Q: Which surface does this minibinder cover on its target, a Ysc84 actin-binding domain-containing protein from Hyphomicrobiales?

Target: MAGPPREDRTFFRSVEGEWAGAGEIVAGKYKGTKFNCKLSGAESDGKNVMAIGGTCRVGIFSQKMEAKIHWAEGGYRGAFLDGALGKGLDVVGGNIGGGRAIFSLKRNDLNGAMLARMTAHDKMNITISVRVGEGMVPVIGLGLTRVDAVATSSIR

Starting binder: DEEKERKILLLIMHVFGVKHMLKYDEGEAVLDPLNKKGEIEDYFFEADNEEEAEKKFLELKEKIEKQ

Folding the sequences together gives this model.
């Protein structure tokens, strides 16, 4: 059986590089909470087809974020965070096309989805949603812009 | 409605890899720890500003995690 569709590699390459941006919680009692992330995307080798990681910051709190995606048995699998001590979400499926990736997320009876959308070469939007009853409720939105890590250090 | 709020909060906690969430609004703070049974419990306390609320949260977080 072959690996992931060739078209999907274009999306994974487009995620490579350094990203920074602002996010917001858009549902629930914490609606309106803003945060900032700095993330590095890399096409990984070996068993993974993509890895992305970095930090997100809410007030004085900072949390390391990591997602690793691989292809197994005709589908995308992986983990959002490594799941140690009951943290994180498993990636249990996904579909990629047209500059968009949607991944199905699961932890126990919690089901969700992450939609990553390239809106330009240097812009990526991420929405994370949770299943409630028959619907999906958007919970977290994050707008990322590609960062040129060299530019600010060479200006003065 | 309770189930919706629980799932939203659980998603946030799992995405950020945290077991506690803090909300502050005009002198009052709410701390929402996730206990070992996967249930969310609210703790309310007073603070003069968000910075003080965050300091109190860190102290309370240490106590709650030792239970």
């Amino acid at each position: 059986m072959a690996g992931p569709p060739r078209e999907d590699r274009t999306f994974f390459r487009s995620v490579e590089g350094e990203w920074a941006g602002a996010g917001e919680i858009v549902a629930g009692k914490y609606k309106g909470t803003k945060f900032n992330c700095k993330l590095s995307g890399a096409e990984s080798d070996g068993k993974n087809v993509m890895a992305i990681g970095g930090t997100c910051r809410v007030g004085i709190f900072s949390q390391k974020m990591e997602a690793k995606i691989h292809w197994a048995e005709g589908g995308y699998r992986g983990a959002f965070l490594d799941g140690a001590l009951g943290k994180g979400l498993d990636v249990v499926g996904g579909n990629i096309g047209g500059g968009r990736a949607i991944f199905s997320l699961k932890r126990n009876d919690l089901n969700g989805a992450m939609l990553a959308r390239m809106t330009a070469h240097d812009k990526m939007n991420i929405t994370i949603s949770v299943r409630v009853g028959e619907g999906m409720v958007p919970v977290i939105g994050l707008g990322l812009t590609r960062v040129d890590a060299v530019a600010t250090s060479s200006i003065r | 409605d309770e189930e919706k709020e629980r799932k939203i909060l659980l998603l946030i906690m799992h995405v950020f890899g945290v077991k506690h969430m803090l909300k502050y609004d005009e002198g009052e703070a709410v701390l929402d720890p996730l206990n070992k049974k996967g249930e969310i419990e609210d703790y309310f306390f007073e603070a003069d500003n968000e910075e003080e609320a965050e300091k109190k949260f860190l102290e309370l977080k240490e106590k709650i995690e030792k239970q």

A: Its first helix lies across largely hydrophobic strands, while its own strands meet the loop carrying target Lys29 and Tyr30. Every structure here is computed, and every effect on binding reflects a prediction model's assessment of the interface, with nothing measured.

Q: What is the verdict on giving the binder histidine in place of Leu11, asparagine in place of Phe16 and tyrosine in place of Lys19?

A: Unfavourable; predicted binding falls sharply. Leu11 rests against target Ile128, Val130 and Val139, and Phe16 against target Phe35. Polar replacements probably suit that greasy surface poorly, though the variant cannot be placed reliably. The starting binder remains the template, the design each round builds on.

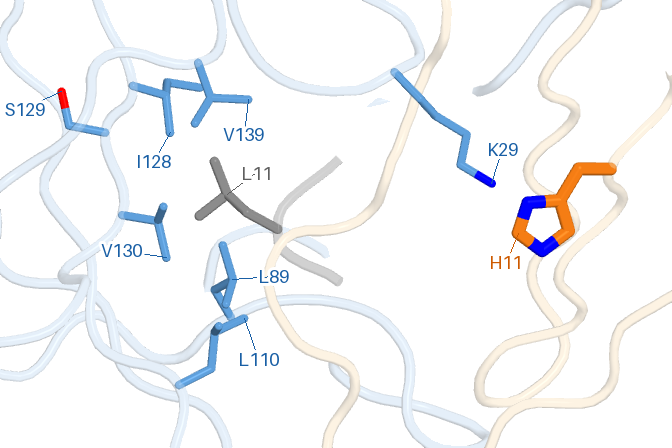
Histidine (new, orange) in place of Leu11 (old, gray), overlaid on the earlier pose, with target Ile128, Val130 and Val139 (blue). Each close-up shows one of several predicted models, with close polar atoms joined by dashes; a bond that most other predictions lack is treated as absent in the text.

Q: Assume isoleucine in place of Met21. Is binding predicted to drop?

A: No, it should stay level. Isoleucine still touches target Tyr30. Backbone hydrogen bonds from binder positions 21 and 22 to that tyrosine disappear, apparently at little cost. The template stands.

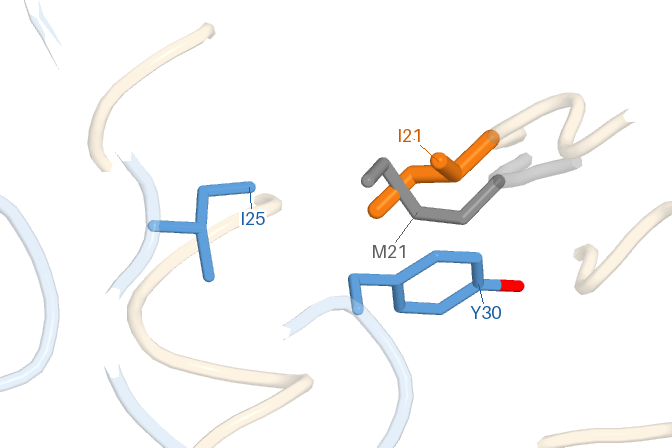
Isoleucine in place of Met21, with target Ile25 and Tyr30.

Q: Is the binder stronger or weaker with glutamine in place of Glu5, phenylalanine in place of Leu9 and isoleucine in place of Leu58?

A: Much weaker, as modelled. In the template, Glu5 hydrogen-bonds to the backbone of target Lys29, Leu9 meets target Tyr30, and Leu58 meets target Phe61. The variant has no dependable placement, so blame cannot be assigned.

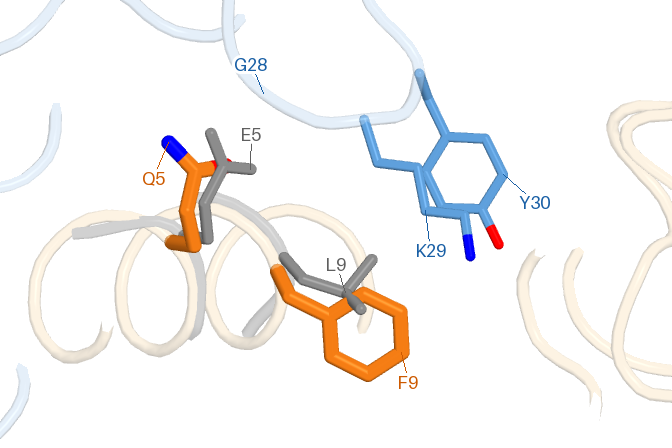
Glutamine in place of Glu5 and phenylalanine in place of Leu9, with target Lys29 and Tyr30.

Q: How would you judge tyrosine in place of His20?

A: Favourable; computed binding goes up, and this becomes the template. Neither residue at this first-strand position touches the target steadily. Binder Phe16 gains contact with target Met65, so the benefit may be indirect.

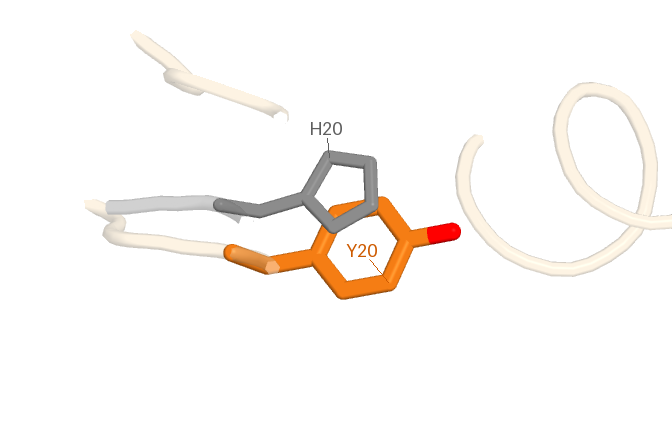
Tyrosine in place of His20, with no target residue near enough to draw.

Q: Would tyrosine in place of Gly17 lower predicted binding?

A: Yes, greatly, leaving no trustworthy bound arrangement. Gly17 sits in the loop after the first helix, grazing target Gln63 and Asp82. A large ring may not fit, or the turn may need glycine's flexibility.

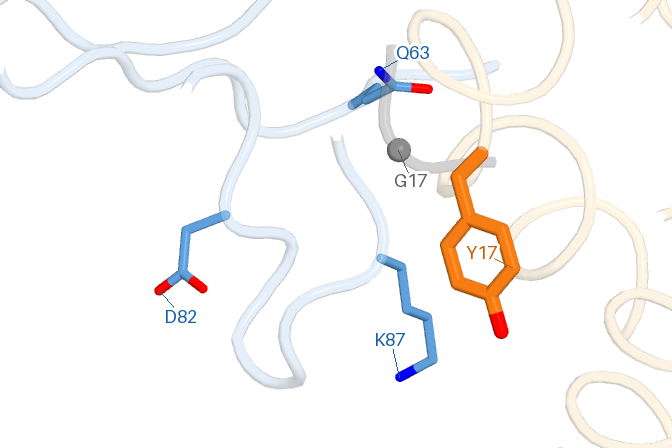
Tyrosine in place of Gly17, with target Gln63, Asp82 and Lys87.

Q: Stronger or weaker with phenylalanine in place of Leu11, isoleucine in place of Val30 and serine in place of Glu54?

A: Stronger, by prediction, and all three enter the template. Phe11 keeps leucine's partners and also reaches target Leu89, Leu110 and Gly112, plausibly filling the hydrophobic patch better. Ile30 settles against target Lys29, and position 54 shifts from target Ile60 to Phe61. This round cannot separate their contributions.

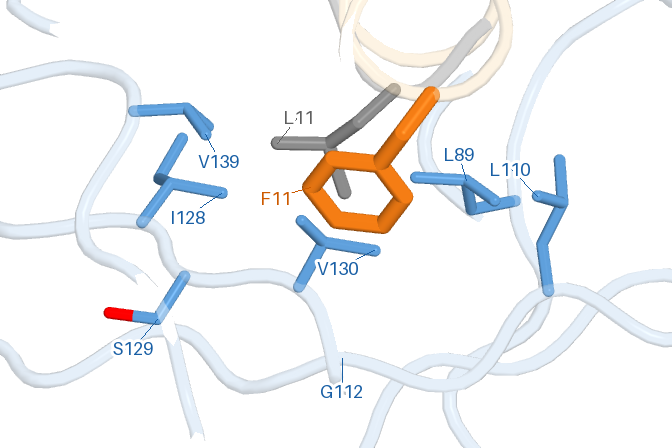
Phenylalanine in place of Leu11, with target Leu89, Leu110, Ile128 and Val130.

Q: Your verdict on arginine in place of Phe11, lysine in place of Ile12 and phenylalanine in place of His14?

A: Very unfavourable; expected binding plunges. Ile12 normally covers target Ile25 and Val139, while His14 lies against target Leu89 and Arg107. The variant's position is uncertain, but burying charges at 11 and 12 is a likely problem.

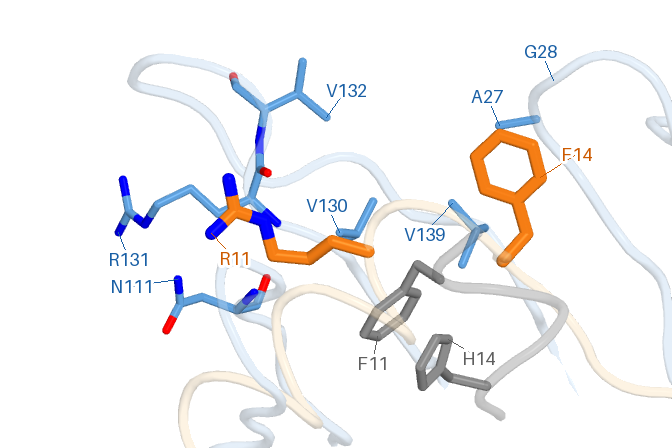
Arginine in place of Phe11 and phenylalanine in place of His14, overlaid on the earlier pose, with target Val130 and Val139.

Q: Suppose arginine in place of Met21, phenylalanine in place of Leu22 and methionine in place of Asp32. Does binding drop?

A: Yes, it is predicted to drop steeply, with no convincing complex. Met21 and Asp32 both hydrogen-bond to target Tyr30, and Asp32 forms a salt bridge with target Lys29. Removing that acid while adding a positive charge nearby probably disfavours this loop.

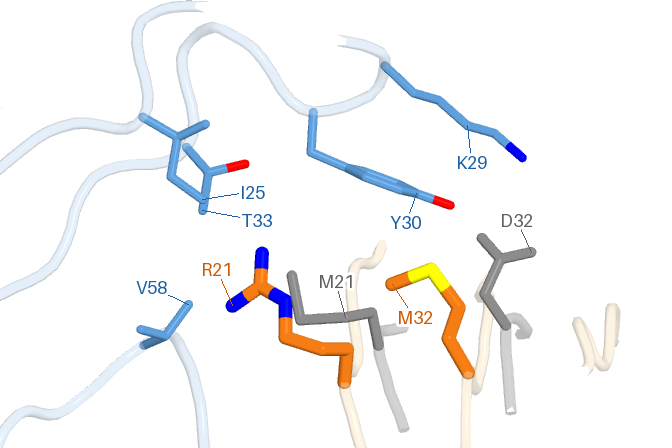
Arginine in place of Met21 and methionine in place of Asp32, with target Lys29 and Tyr30.

Q: Is a variant with methionine in place of Ile12, tryptophan in place of Phe16 and arginine in place of Lys19 stronger or weaker?

A: Weaker, in the model. Met12 adds target Tyr30, and Trp16 reaches target Cys56, but position 16 loses target Ile25 and a backbone hydrogen bond to target Gln63. Arg19 loses target Lys87, and binder Phe11 leaves target Val139. Extra bulk may unsettle the helix.

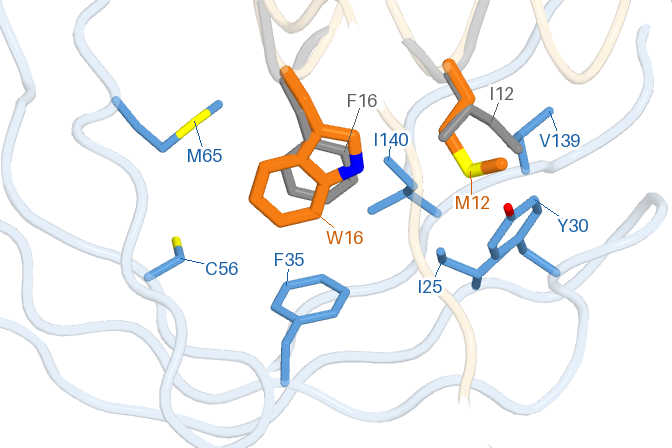
Tryptophan in place of Phe16 and methionine in place of Ile12, with target Ile25, Phe35 and Met65.

Q: How do you rate leucine in place of Gly17, leucine in place of Lys23 and methionine in place of Ser54?

A: Unfavourable; modelled binding is far lower, and the docking is unclear. Leucine cannot reproduce Lys23's hydrogen bond to the backbone of target Lys29. Losing Gly17 is also suspect, given the earlier tyrosine result.

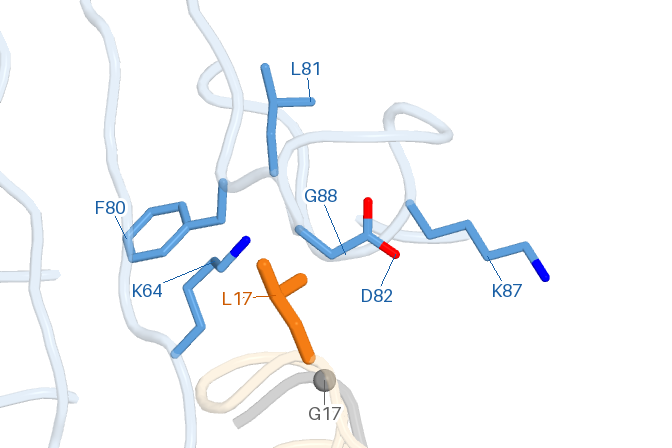
Leucine in place of Gly17, with target Phe80, Asp82 and Lys87.

Q: With isoleucine in place of Phe11, is binding expected to fall?

A: Yes, a fall is predicted. The smaller side chain gives up target Leu89, Gly112 and Ser129, and binder His14 and Phe16 also shed contacts. In this template, the ring seems the better fit.

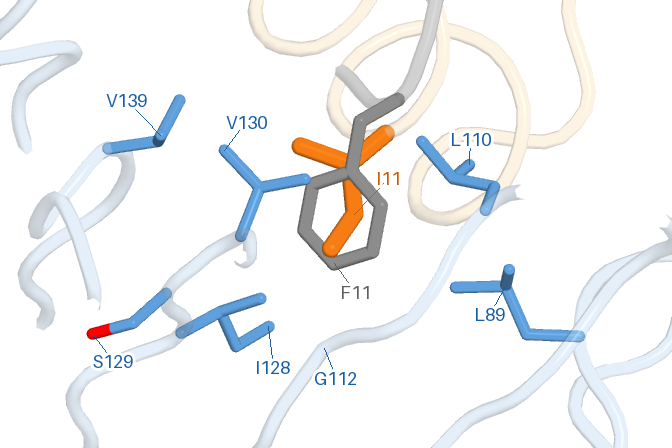
Isoleucine in place of Phe11, with target Leu89, Gly112 and Ile128.

Q: Stronger or weaker with glutamate in place of Ser54?

A: Neither; it is predicted to be about on par, so serine stays. This second-helix position trades target Phe61 for Ile60, suggesting serine contributes little to the earlier gain.

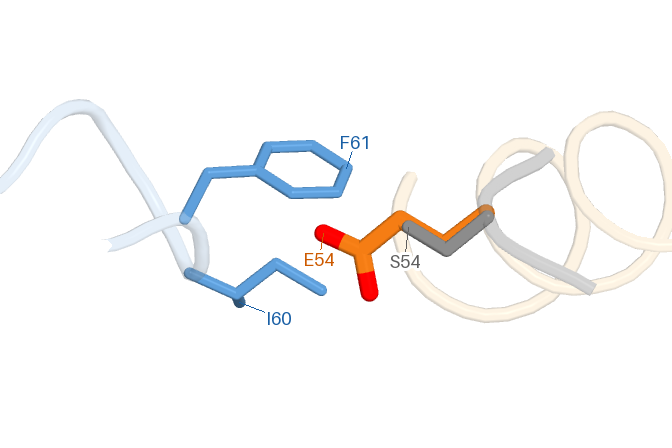
Glutamate in place of Ser54, with target Ile60 and Phe61.

Q: What verdict for isoleucine in place of Phe11, alanine in place of Pro33 and glutamate in place of Ser54?

A: Favourable; predicted binding rises, and all three join the template. Ile11 again covers less than phenylalanine, and Ala33 has no lasting target contact. However, binder Arg6 regains a salt bridge with target Asp109, and binder Lys4 meets target Val137. Since neither other mutation helps alone, removing proline may let the second strand adjust, but Ala33 is never tested separately.

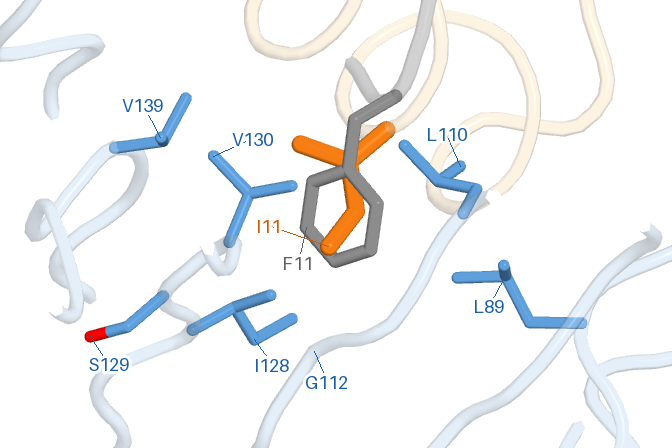
Isoleucine in place of Phe11, with target Leu110, Ile128, Val130 and Val139.

Q: Assume arginine in place of Ile8, isoleucine in place of Phe16 and threonine in place of Asp32. Is a drop predicted?

A: Yes, computed binding declines. Arg8 keeps the same partners but brings charge beside target Ala27 and Val139. Ile16 exchanges target Cys56 and Met65 for Ile25 and Val58. Thr32 still hydrogen-bonds to target Tyr30 but lacks the salt bridge to target Lys29. Any of these could matter.

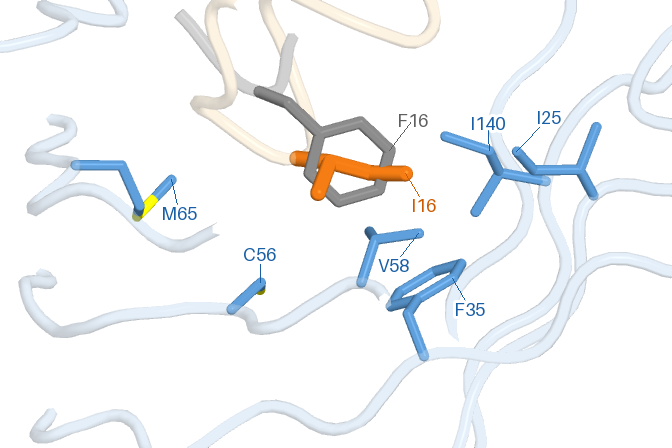
Isoleucine in place of Phe16, with target Phe35, Val58 and Met65.

Q: Stronger or weaker with aspartate in place of Lys7, glutamate in place of Leu10 and phenylalanine in place of Lys23?

A: Far weaker, by prediction, although all three keep their neighbours. Both new acids lie against target Leu110, and binder Arg6 loses its salt bridge to target Asp109. Repulsion from that aspartate is a reasonable explanation.

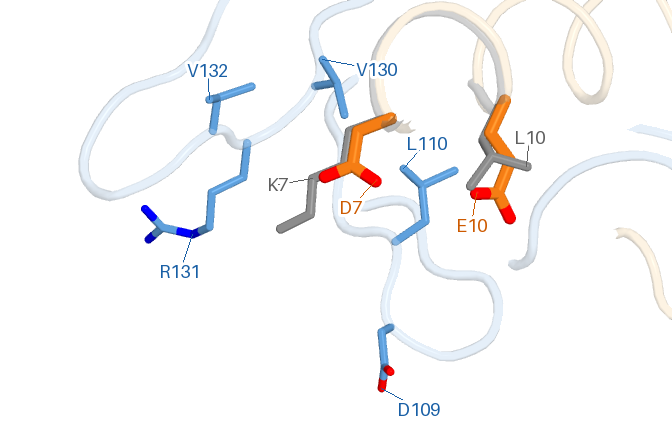
Aspartate in place of Lys7 and glutamate in place of Leu10, with target Asp109 and Leu110.

Q: And your verdict on glutamine in place of Leu9, glutamine in place of Met21 and tyrosine in place of Lys36?

A: Unfavourable; expected binding falls a long way. Both glutamines still touch target Tyr30, while Tyr36 only brushes target Leu85. Position 21 loses its backbone hydrogen bond, but isoleucine there does so harmlessly, so reduced hydrophobic cover for the target's ring seems a likelier cause.

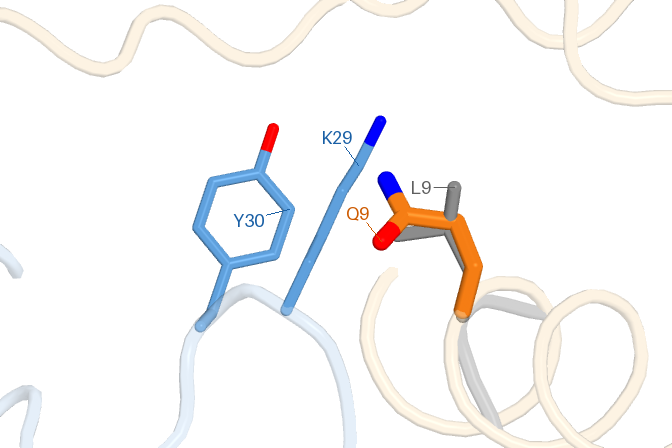
Glutamine in place of Leu9, with target Lys29 and Tyr30.

Q: Which design comes out best?

A: The one carrying Ile11, Tyr20, Ile30 and Ala33, with Glu54 restored. It is predicted to bind far better than the start, with a confidently modelled interface.

Final binder: DEEKERKILLIIMHVFGVKYMLKYDEGEAILDALNKKGEIEDYFFEADNEEEAEKKFLELKEKIEKQ

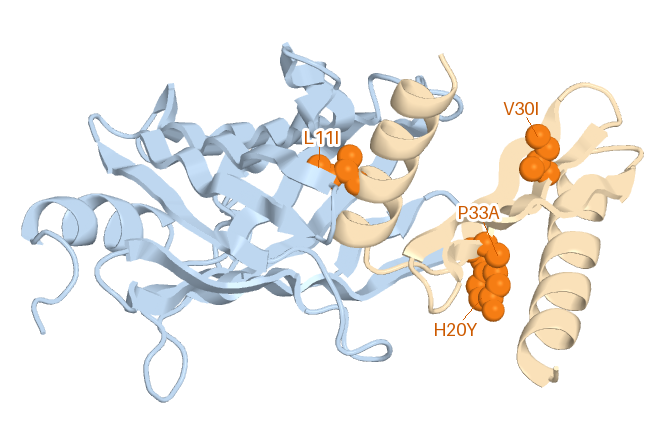
The final complex, with the target pale blue, the binder pale orange and side chains differing from the start as orange spheres.

Q: What does this target want from a binder?

A: The predictions favour a hydrophobic helix face at binder positions 8, 11, 12, 15 and 16, covering target Ile25, Phe35, Ile128, Val130, Val139 and Ile140. Position 11 takes phenylalanine or isoleucine depending on its surroundings, while Phe16 and Gly17 are best kept. Around target Lys29 and Tyr30, they favour nonpolar side chains at binder positions 9 and 21, plus Asp32. Near target Asp109, binder Arg6 supplies a complementary charge.

They disfavour polar or charged residues on the hydrophobic face, bulk at 17, and acids at 7 and 10, though much of that evidence comes from combined mutations.